Interviewer: The target is a type II toxin-antitoxin system PemK/MazF family toxin from a Verrucomicrobiota bacterium: MRLELFSSVREGDQPNLVCLQNSKLTALPTVLVCPLKESMAMTPLRVRFSLGGKDWVVACDLLRPIHRQGLRPMGYLDEKTSVEIVQTFLRILPGPFAEAGLRPGFRYERRGR

The starting antibody Fv, numbered sequentially along each chain, is: VH: QVQLVESGGGLVKPGGSLRLSCAASGFTVGNSHMTWIRQAPGQGLEWVSYIFPKNLLIYYADSVKGRFTISRDNAKNSLFLQMNSLRVEDTAVYYCARNNMKKGIGVWGQGTTVTVSS VL: DIQMTQSPSSLSASVGDRVTITCRASQSVGSYLNWYQQKPGKAPKLLIYAASSLQSGVPSRFSGSGSGTDFTLTISSLQPEDFATYYCQQDYKPSGLTFGQGTRLEIK

Co-folded model of the target and the binder:
């Protein structure tokens, strides 16, 4: 499973958003995204990883909808980083989903990839 | 003043390797979106590979994935395309180019010819 | 990948004619559509970017229009130096740039 990268139309020519929306929800006019930046204050709801030899941070806690027309696709994150981001995001959800996000090596499996 | 010059093309047998070079002047390769585009004899343009500023993201056409590697050397202000496991269908003129994601591909090299023949 | 289909594949016209070339994308590319001119033995030259914006140094007889999936390049009054091959290209997805197959414009 690999998360899609986007650029907002307003912010130029490199990725600045990570999509956390199920790719099968193509009929929805909005896409759920989190910001991707080179520098950001770290919290347990944020993921630091290496991309292009530089450190980047995804803020899972700053999830928001953006209209599809405001997004330009930029490709995909690697599987390892994508899984870590999803696992971190699960900590925002109540009940058993938050617990799944805290367990090392837990893999959330959903129907319809 | 802004210029791209390709080199390293030639004749090679199927399964062989070549390394294409692209020397830039008048701008910094490391801070630019760069791409390789090829054109087979009598055919149209085909995108081959793309590299973001500071190597942020690298992409390949499906026809070359696993065989070709794009790279750059900022000290030499140069872009490269390492081509392995070459096939007859890789025969083409290869262009090095600078892209601007808002304004298109405004700077092209003259091209270098790769011929893969058995 | 986003497939780009140009029409016609070739076209004969006379100096002074108005020429129209079309390009269709297999899915929406917004306004991320560029047009290039290529003469034999030369590298392509950018004419139009962002569907309708004229590149610096390109004559005003060239114009572009369209958005989404359907795009048009127009030459309002053909000149002798305009006989060339023309390509559309989407850069909506940098992970899969694609070109149209080209339109060869020849003297009638």
């Amino acid at each position: 499973m690999r998360l899609e990268l986007f650029s907002s139309v307003r912010e130029g020519d490199q990725p600045n958003l990570v999509c956390l929306q199920n790719s099968k929800l193509t009929a929805l006019p909005t896409v759920l995204v989190c910001p991707l930046k080179e520098s950001m204050a770290m919290t347990p709801l944020r993921v630091r990883f290496s991309l292009g030899g530089k450190d980047w941070v995804v803020a899972c806690d700053l999830l928001r909808p953006i209209h599809r027309q405001g997004l330009r696709p930029m490709g995909y994150l690697d599987e390892k980083t994508s899984v870590e981001i999803v696992q971190t995001f699960l900590r925002i959800l109540p009940g058993p989903f938050a617990e799944a996000g805290l367990r090392p090596g837990f893999r959330y499996e959903r129907r319809g990839r | 003043q802004v210029q791209l010059v390709e080199s390293g093309g030639g004749l090679v047998k199927p399964g062989g390797s070549l390394r294409l070079s692209c020397a830039a002047s008048g701008f910094t390769v490391g801070n630019s979106h760069m791409t390789w585009i090829r054109q087979a004899p009598g055919q149209g343009l085909e995108w081959v590979s793309y590299i973001f500023p500071k190597n942020l993201l690298i992409y390949y056409a499906d026809s070359v994935k696993g065989r070709f590697t794009i790279s750059r050397d900022n000290a030499k202000n140069s872009l490269f395309l390492q081509m392995n496991s070459l096939r007859v269908e890789d025969t083409a003129v290869y262009y090095c180019a600078r892209n601007n994601m808002k304004k298109g591909i405004g700077v092209w090299g003259q091209g270098t010819t790769v011929t893969v023949s058995s | 990948d986003i497939q780009m289909t140009q029409s016609p594949s070739s076209l004969s016209a006379s100096v002074g004619d108005r020429v129209t070339i079309t390009c269709r994308a297999s899915q929406s590319v917004g306004s991320y559509l560029n047009w290039y001119q290529q003469k034999p033995g030369k590298a392509p030259k950018l004419l139009i970017y962002a569907a309708s914006s004229l590149q610096s140094g390109v004559p005003s007889r060239f114009s572009g229009s369209g958005s989404g999936t359907d795009f048009t390049l127009t030459i309002s009054s053909l000149q002798p130096e305009d006989f060339a091959t023309y390509y559309c290209q989407q850069d909506y997805k940098p992970s899969g740039l694609t070109f149209g197959q080209g339109t060869r414009l020849e003297i009638k």

Designer: Every structure and every verdict on binding here is computed rather than measured.

Interviewer: The first candidate is VH F52->T + VH L56->G + VL Y92->L. What do the original residues touch?

Designer: VH F52 rests on target P15 and M74, VH L56 on P15, L51 and W56, and VL Y92 on R72 and P73. The candidate badly underperforms the starting design in silico. It has no reliable pose, probably because shrinking all three strips away much hydrophobic contact.

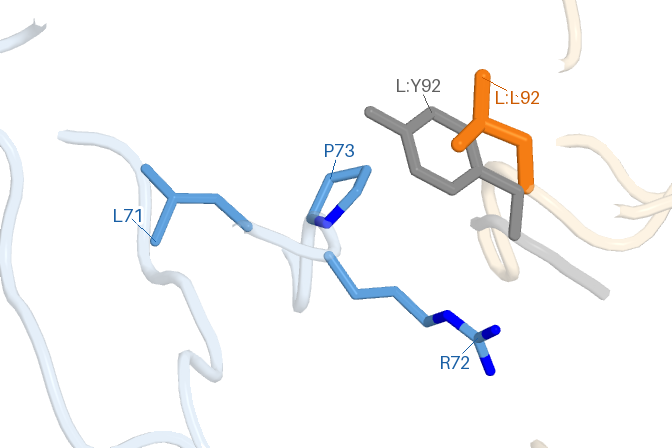
VL Y92->L near target L71, R72 and P73, with the old side chain gray, the new one orange and the target blue. In every panel, a dashed line is a polar contact in that particular model; the text follows the consensus of the predictions, so the two can differ.

Interviewer: What about VH N55->D + VH L56->I + VH M101->R?

Designer: VH N55 grazes target G52, VH L56 covers the P15 patch, and VH M101 lies against D13, R72 and M74. The model rates this less likely to bind. The first two positions keep their contacts, and VH P53 gains a backbone hydrogen bond to target Q14. But the arginine loses D13 and M74 and brings positive charge beside R72, a plausible cause.

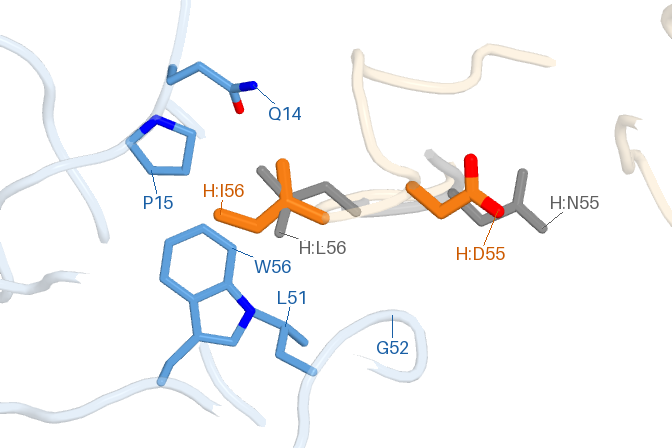
VH L56->I + VH N55->D near target P15, L51, G52 and W56.

Interviewer: And VH F52->P + VL Y92->F + VL P94->A?

Designer: VH F52 and VL P94 both meet target M74, while VL Y92 leans on R72 and P73. We expect a weaker binder. Its placement is uncertain, though proline may distort the VH loop as well as removing an aromatic ring.

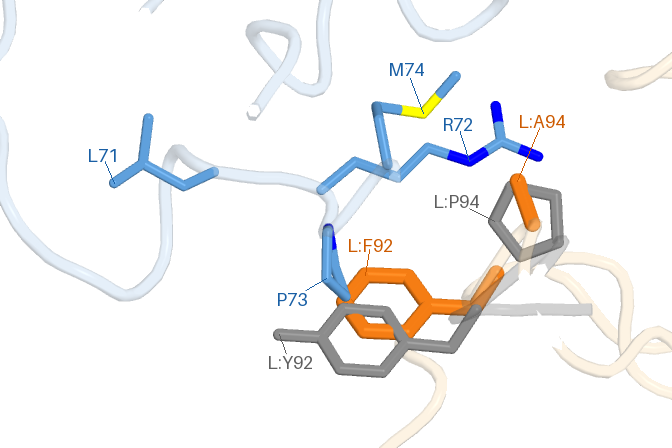
VL Y92->F + VL P94->A near target R72, P73 and M74.

Interviewer: How does VH K102->N + VL Y32->F fare?

Designer: VH K102 only brushes target G12, and VL Y32 sits against R72. The pair underperforms in silico. No dependable pose emerges, so contacts cannot tell us why.

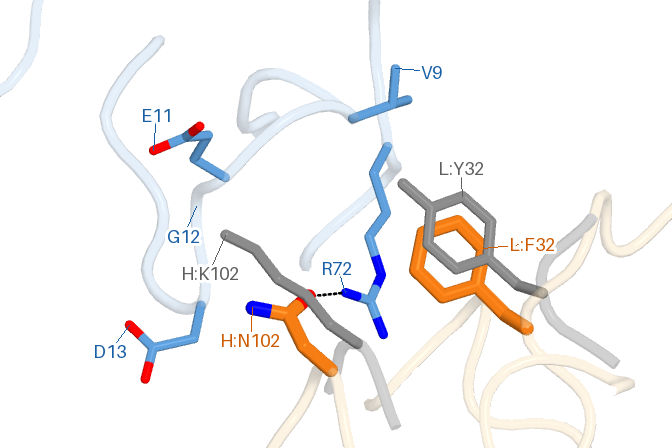
VH K102->N + VL Y32->F near target E11, G12 and R72.

Interviewer: Next is VH K54->L + VH Y59->R + VL Y32->L.

Designer: VH K54 is near the target's own K54. VH Y59 hydrogen-bonds to the target M74 backbone and covers G75, and VL Y32 contacts R72. By the model, binding is far less likely. The pose is unresolved; losing both tyrosines may outweigh any relief from charge repulsion.

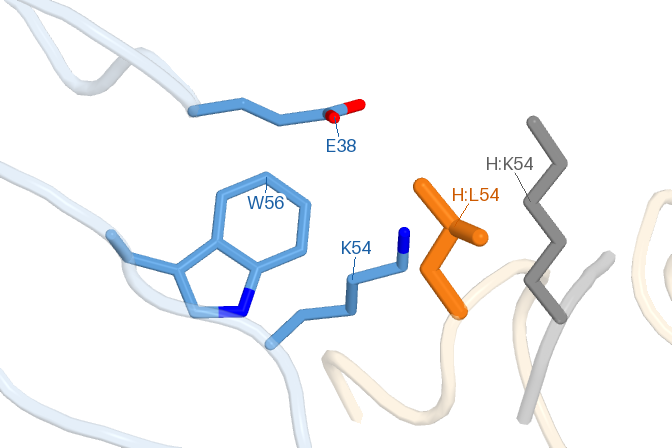
VH K54->L near target E38, K54 and W56.

Interviewer: What happens with VH K54->R + VL D91->N?

Designer: VH K54 faces that same target lysine, and VL D91 holds target R72 through a salt bridge and a backbone hydrogen bond. This candidate outperforms in silico and becomes the running best. The like charges remain, and the asparagine keeps the backbone bond but loses the salt bridge, so these contacts don't explain the gain.

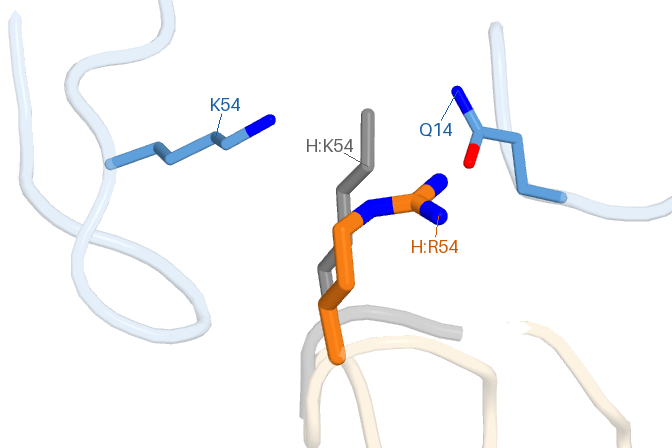
VH K54->R near target Q14 and K54.

Interviewer: From there, what about VH Y59->R + VL Y92->D?

Designer: VH Y59 now hydrogen-bonds to the backbone of target M74 and Y76. VL Y92 bonds to L71 and R72 and rests on R72 and P73. The result is expected to be a much weaker binder. There is no trustworthy pose, and I suspect charged side chains cannot replace the rings' broad contact.

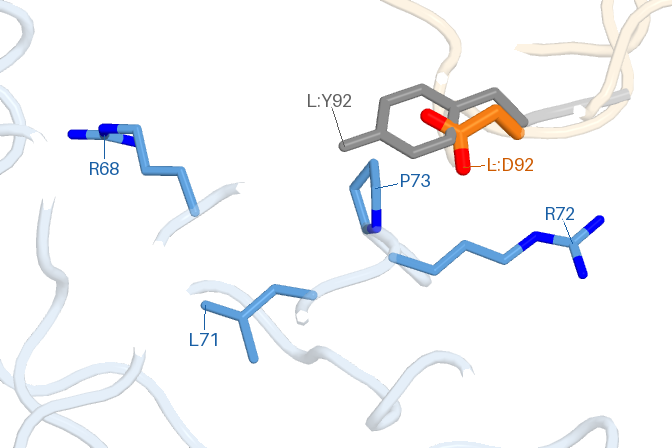
VL Y92->D, laid onto the earlier pose, near target L71, R72 and P73.

Interviewer: And VL G30->E + VL K93->R + VL P94->V?

Designer: VL G30 has no lasting contact, VL K93 touches target P73, and VL P94 touches M74. The model finds this more likely to bind, making it the running best. The arginine keeps P73 and adds a salt bridge to target E4. That may outweigh the valine leaving M74 and VH H33 losing a hydrogen bond to D13. The glutamate merely skims target G70 and L71.

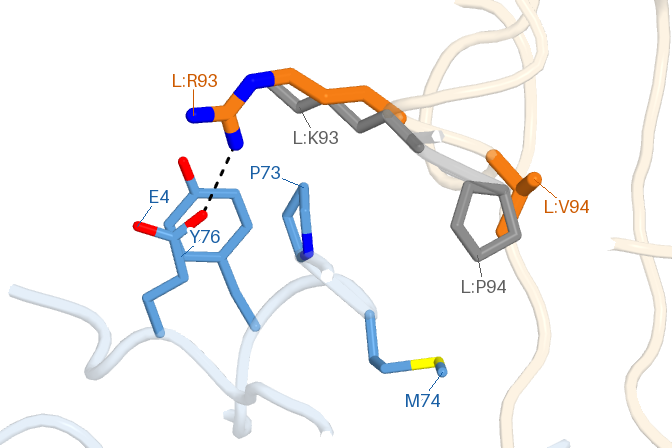
VL K93->R + VL P94->V near target E4, P73 and M74.

Interviewer: How about VH Y59->V + VL R93->T?

Designer: VH Y59 bonds to the target backbone at M74 and Y76, and VL R93 pairs with E4. In silico, this falls far below the running best. No pose is convincing, but valine's side chain cannot hydrogen-bond, and threonine cannot form a salt bridge.

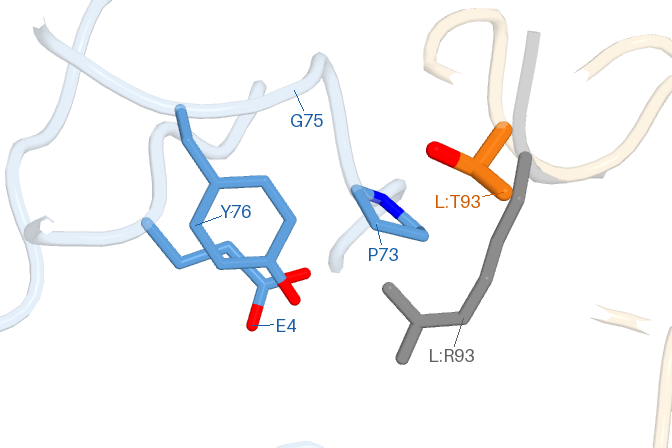
VL R93->T near target E4 and P73.

Interviewer: Then comes VH R54->K + VH K102->N + VL Y32->F.

Designer: VH R54 hydrogen-bonds to target Q14, VH K102 grazes R10 and E11, and VL Y32 meets R72. This is expected to be a stronger binder and becomes the running best. The restored lysine loses Q14, but VH N102 hydrogen-bonds to the E11 backbone and to R72. VL F32 touches both R10 and R72, and VL E30 gains a salt bridge to R10. The asparagine and phenylalanine underperform on the starting design, so their value seems to depend on the VL mutations adopted since.

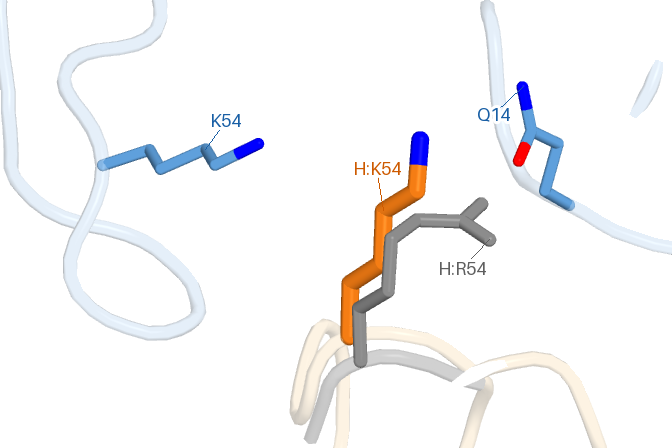
VH R54->K near target Q14 and K54.

Interviewer: What does VH F52->I + VL Y92->K + VL R93->E do?

Designer: VH F52 contacts target M74, VL Y92 lies along R72 and P73, and VL R93 bridges to E4. Predicted binding is much weaker. The pose is unsettled, but lysine near R72 and glutamate near E4 would both invite repulsion.

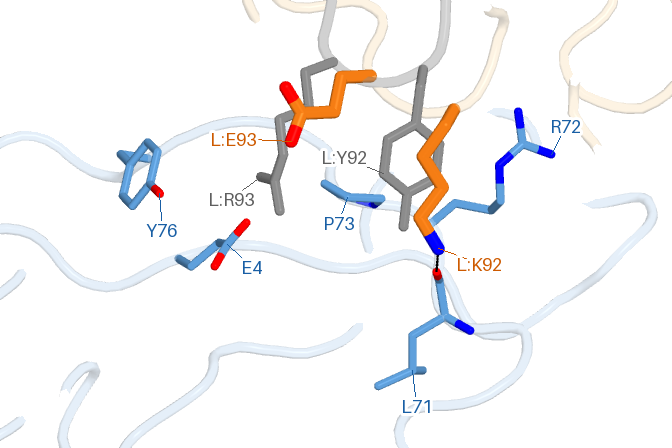
VL Y92->K + VL R93->E near target E4, R72 and P73.

Interviewer: And VH H33->K + VL R93->V + VL S95->Q?

Designer: VH H33 sits on target D13 and hydrogen-bonds to its backbone. VL R93 pairs with E4, and VL S95 brushes G75 and Y76. This is far less likely to bind, by the model. Without a credible pose, I can only suggest that removing the histidine's fit and the salt bridge is costly.

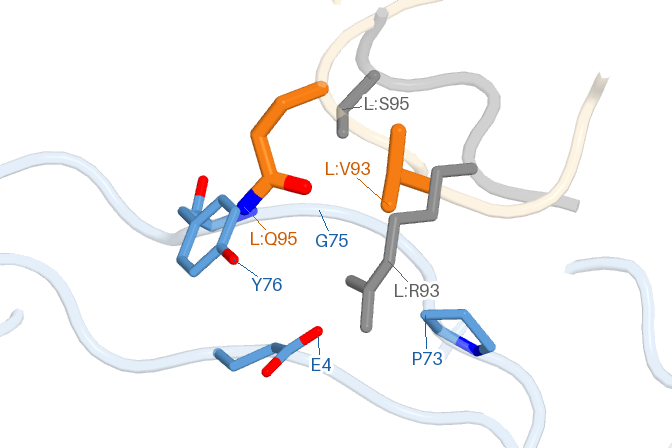
VL R93->V + VL S95->Q, laid onto the earlier pose, near target E4, P73, G75 and Y76.

Interviewer: What about VH N102->D + VL F32->Q?

Designer: VH N102 links target E11 and R72, while VL F32 lies against R10 and R72. The candidate underperforms in silico. The aspartate gains a salt bridge to R72 but loses E11, and the glutamine makes no stable contact. VH H33 and VH M101 also lose contacts with target D13. One new charge pair apparently cannot repay those losses.

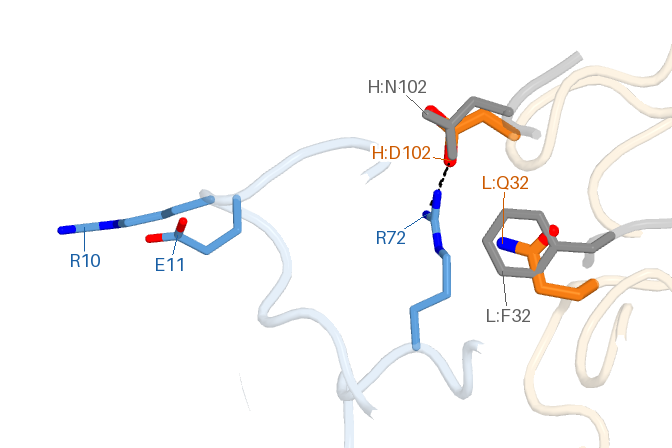
VH N102->D + VL F32->Q near target R10, E11 and R72.

Interviewer: How does VH L57->E + VH Y59->H + VL Y92->W compare?

Designer: VH L57 nestles against target L5 and P15, VH Y59 bonds to the M74 and Y76 backbone, and VL Y92 covers R72 and P73. We expect a far weaker binder. The model finds no firm pose; glutamate on a hydrophobic patch is one suspect.

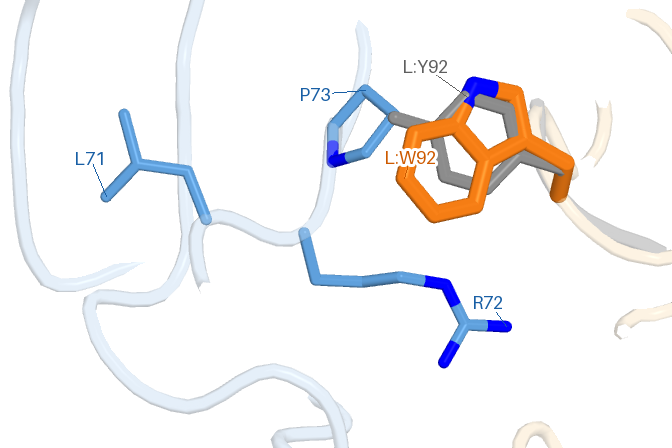
VL Y92->W, laid onto the earlier pose, near target L71, R72 and P73.

Interviewer: And VH K54->L + VH N55->S + VH Y59->H?

Designer: VH K54 neighbors target K54, VH N55 skims G52, and VH Y59 makes those same backbone bonds. This one heavily underperforms in silico. The leucine and serine make only glancing contacts, while VH F52 regains target P15. The histidine keeps M74 and G75 but loses the bond to Y76, perhaps because it is shorter.

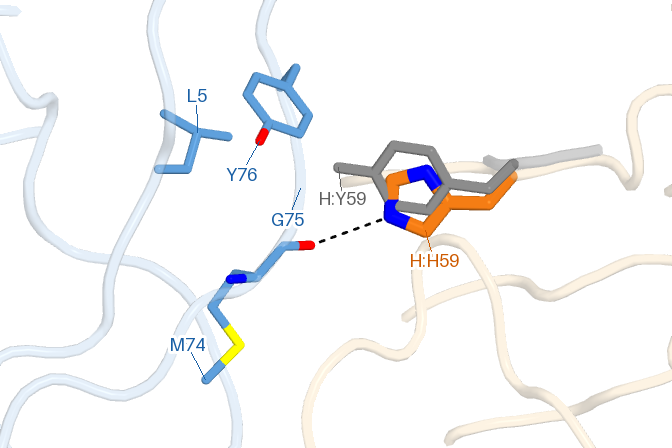
VH Y59->H near target M74, G75 and Y76.

Interviewer: What about VL F32->L + VL Y92->D?

Designer: Both original rings flank target R72, with VL F32 also meeting R10 and VL Y92 meeting P73. The model makes binding much less likely. The pose is indeterminate, but arginine often stacks well against aromatic faces, and both are gone.

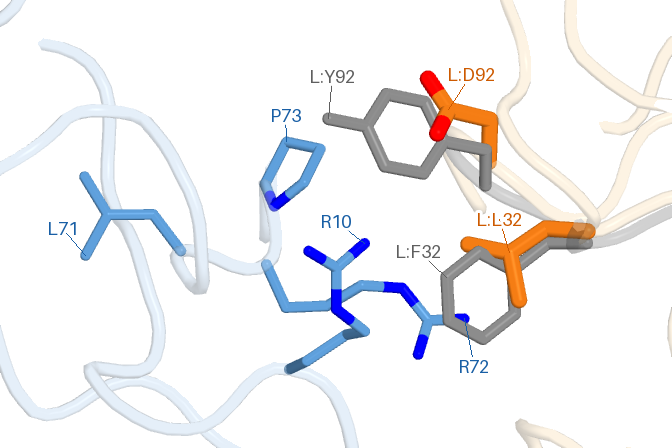
VL Y92->D + VL F32->L, laid onto the earlier pose, near target R10, R72 and P73.

Interviewer: Which design is best overall?

Designer: The one carrying VH K102->N + VL G30->E + VL Y32->F + VL D91->N + VL K93->R + VL P94->V. It far outperforms the start in silico, with a confidently predicted interface. Its sequence is: VH: QVQLVESGGGLVKPGGSLRLSCAASGFTVGNSHMTWIRQAPGQGLEWVSYIFPKNLLIYYADSVKGRFTISRDNAKNSLFLQMNSLRVEDTAVYYCARNNMNKGIGVWGQGTTVTVSS VL: DIQMTQSPSSLSASVGDRVTITCRASQSVESFLNWYQQKPGKAPKLLIYAASSLQSGVPSRFSGSGSGTDFTLTISSLQPEDFATYYCQQNYRVSGLTFGQGTRLEIK

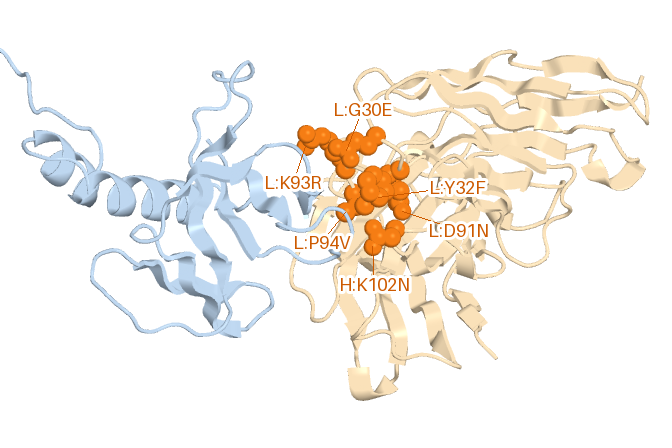
The whole final complex, with the target pale blue, the binder pale orange and side chains that differ from the start as orange spheres.

Interviewer: So what does this target want from a binder?

Designer: The predictions favor surrounding target R72 with aromatic rings at VL 32 and 92, methionine at VH 101, and hydrogen bonds from VH N102 and the VL 91 backbone. A salt bridge to R72 appears unnecessary. Charge pairs seem more useful at the edges, with VL R93 meeting target E4 and VL E30 meeting R10.

They also favor hydrophobic VH F52, L56 and L57 over target M74, P15, L51, W56 and L5. VH Y59 reaches the target backbone at M74 and Y76, and VH H33 that of D13.

Mutations never come singly here, so individual credit is uncertain. Still, every candidate replacing VH F52, VH Y59, VL Y92 or VL R93 underperforms. The predictions argue against shrinking those side chains, putting charge on the hydrophobic patch, or crowding target R72 with positive charge.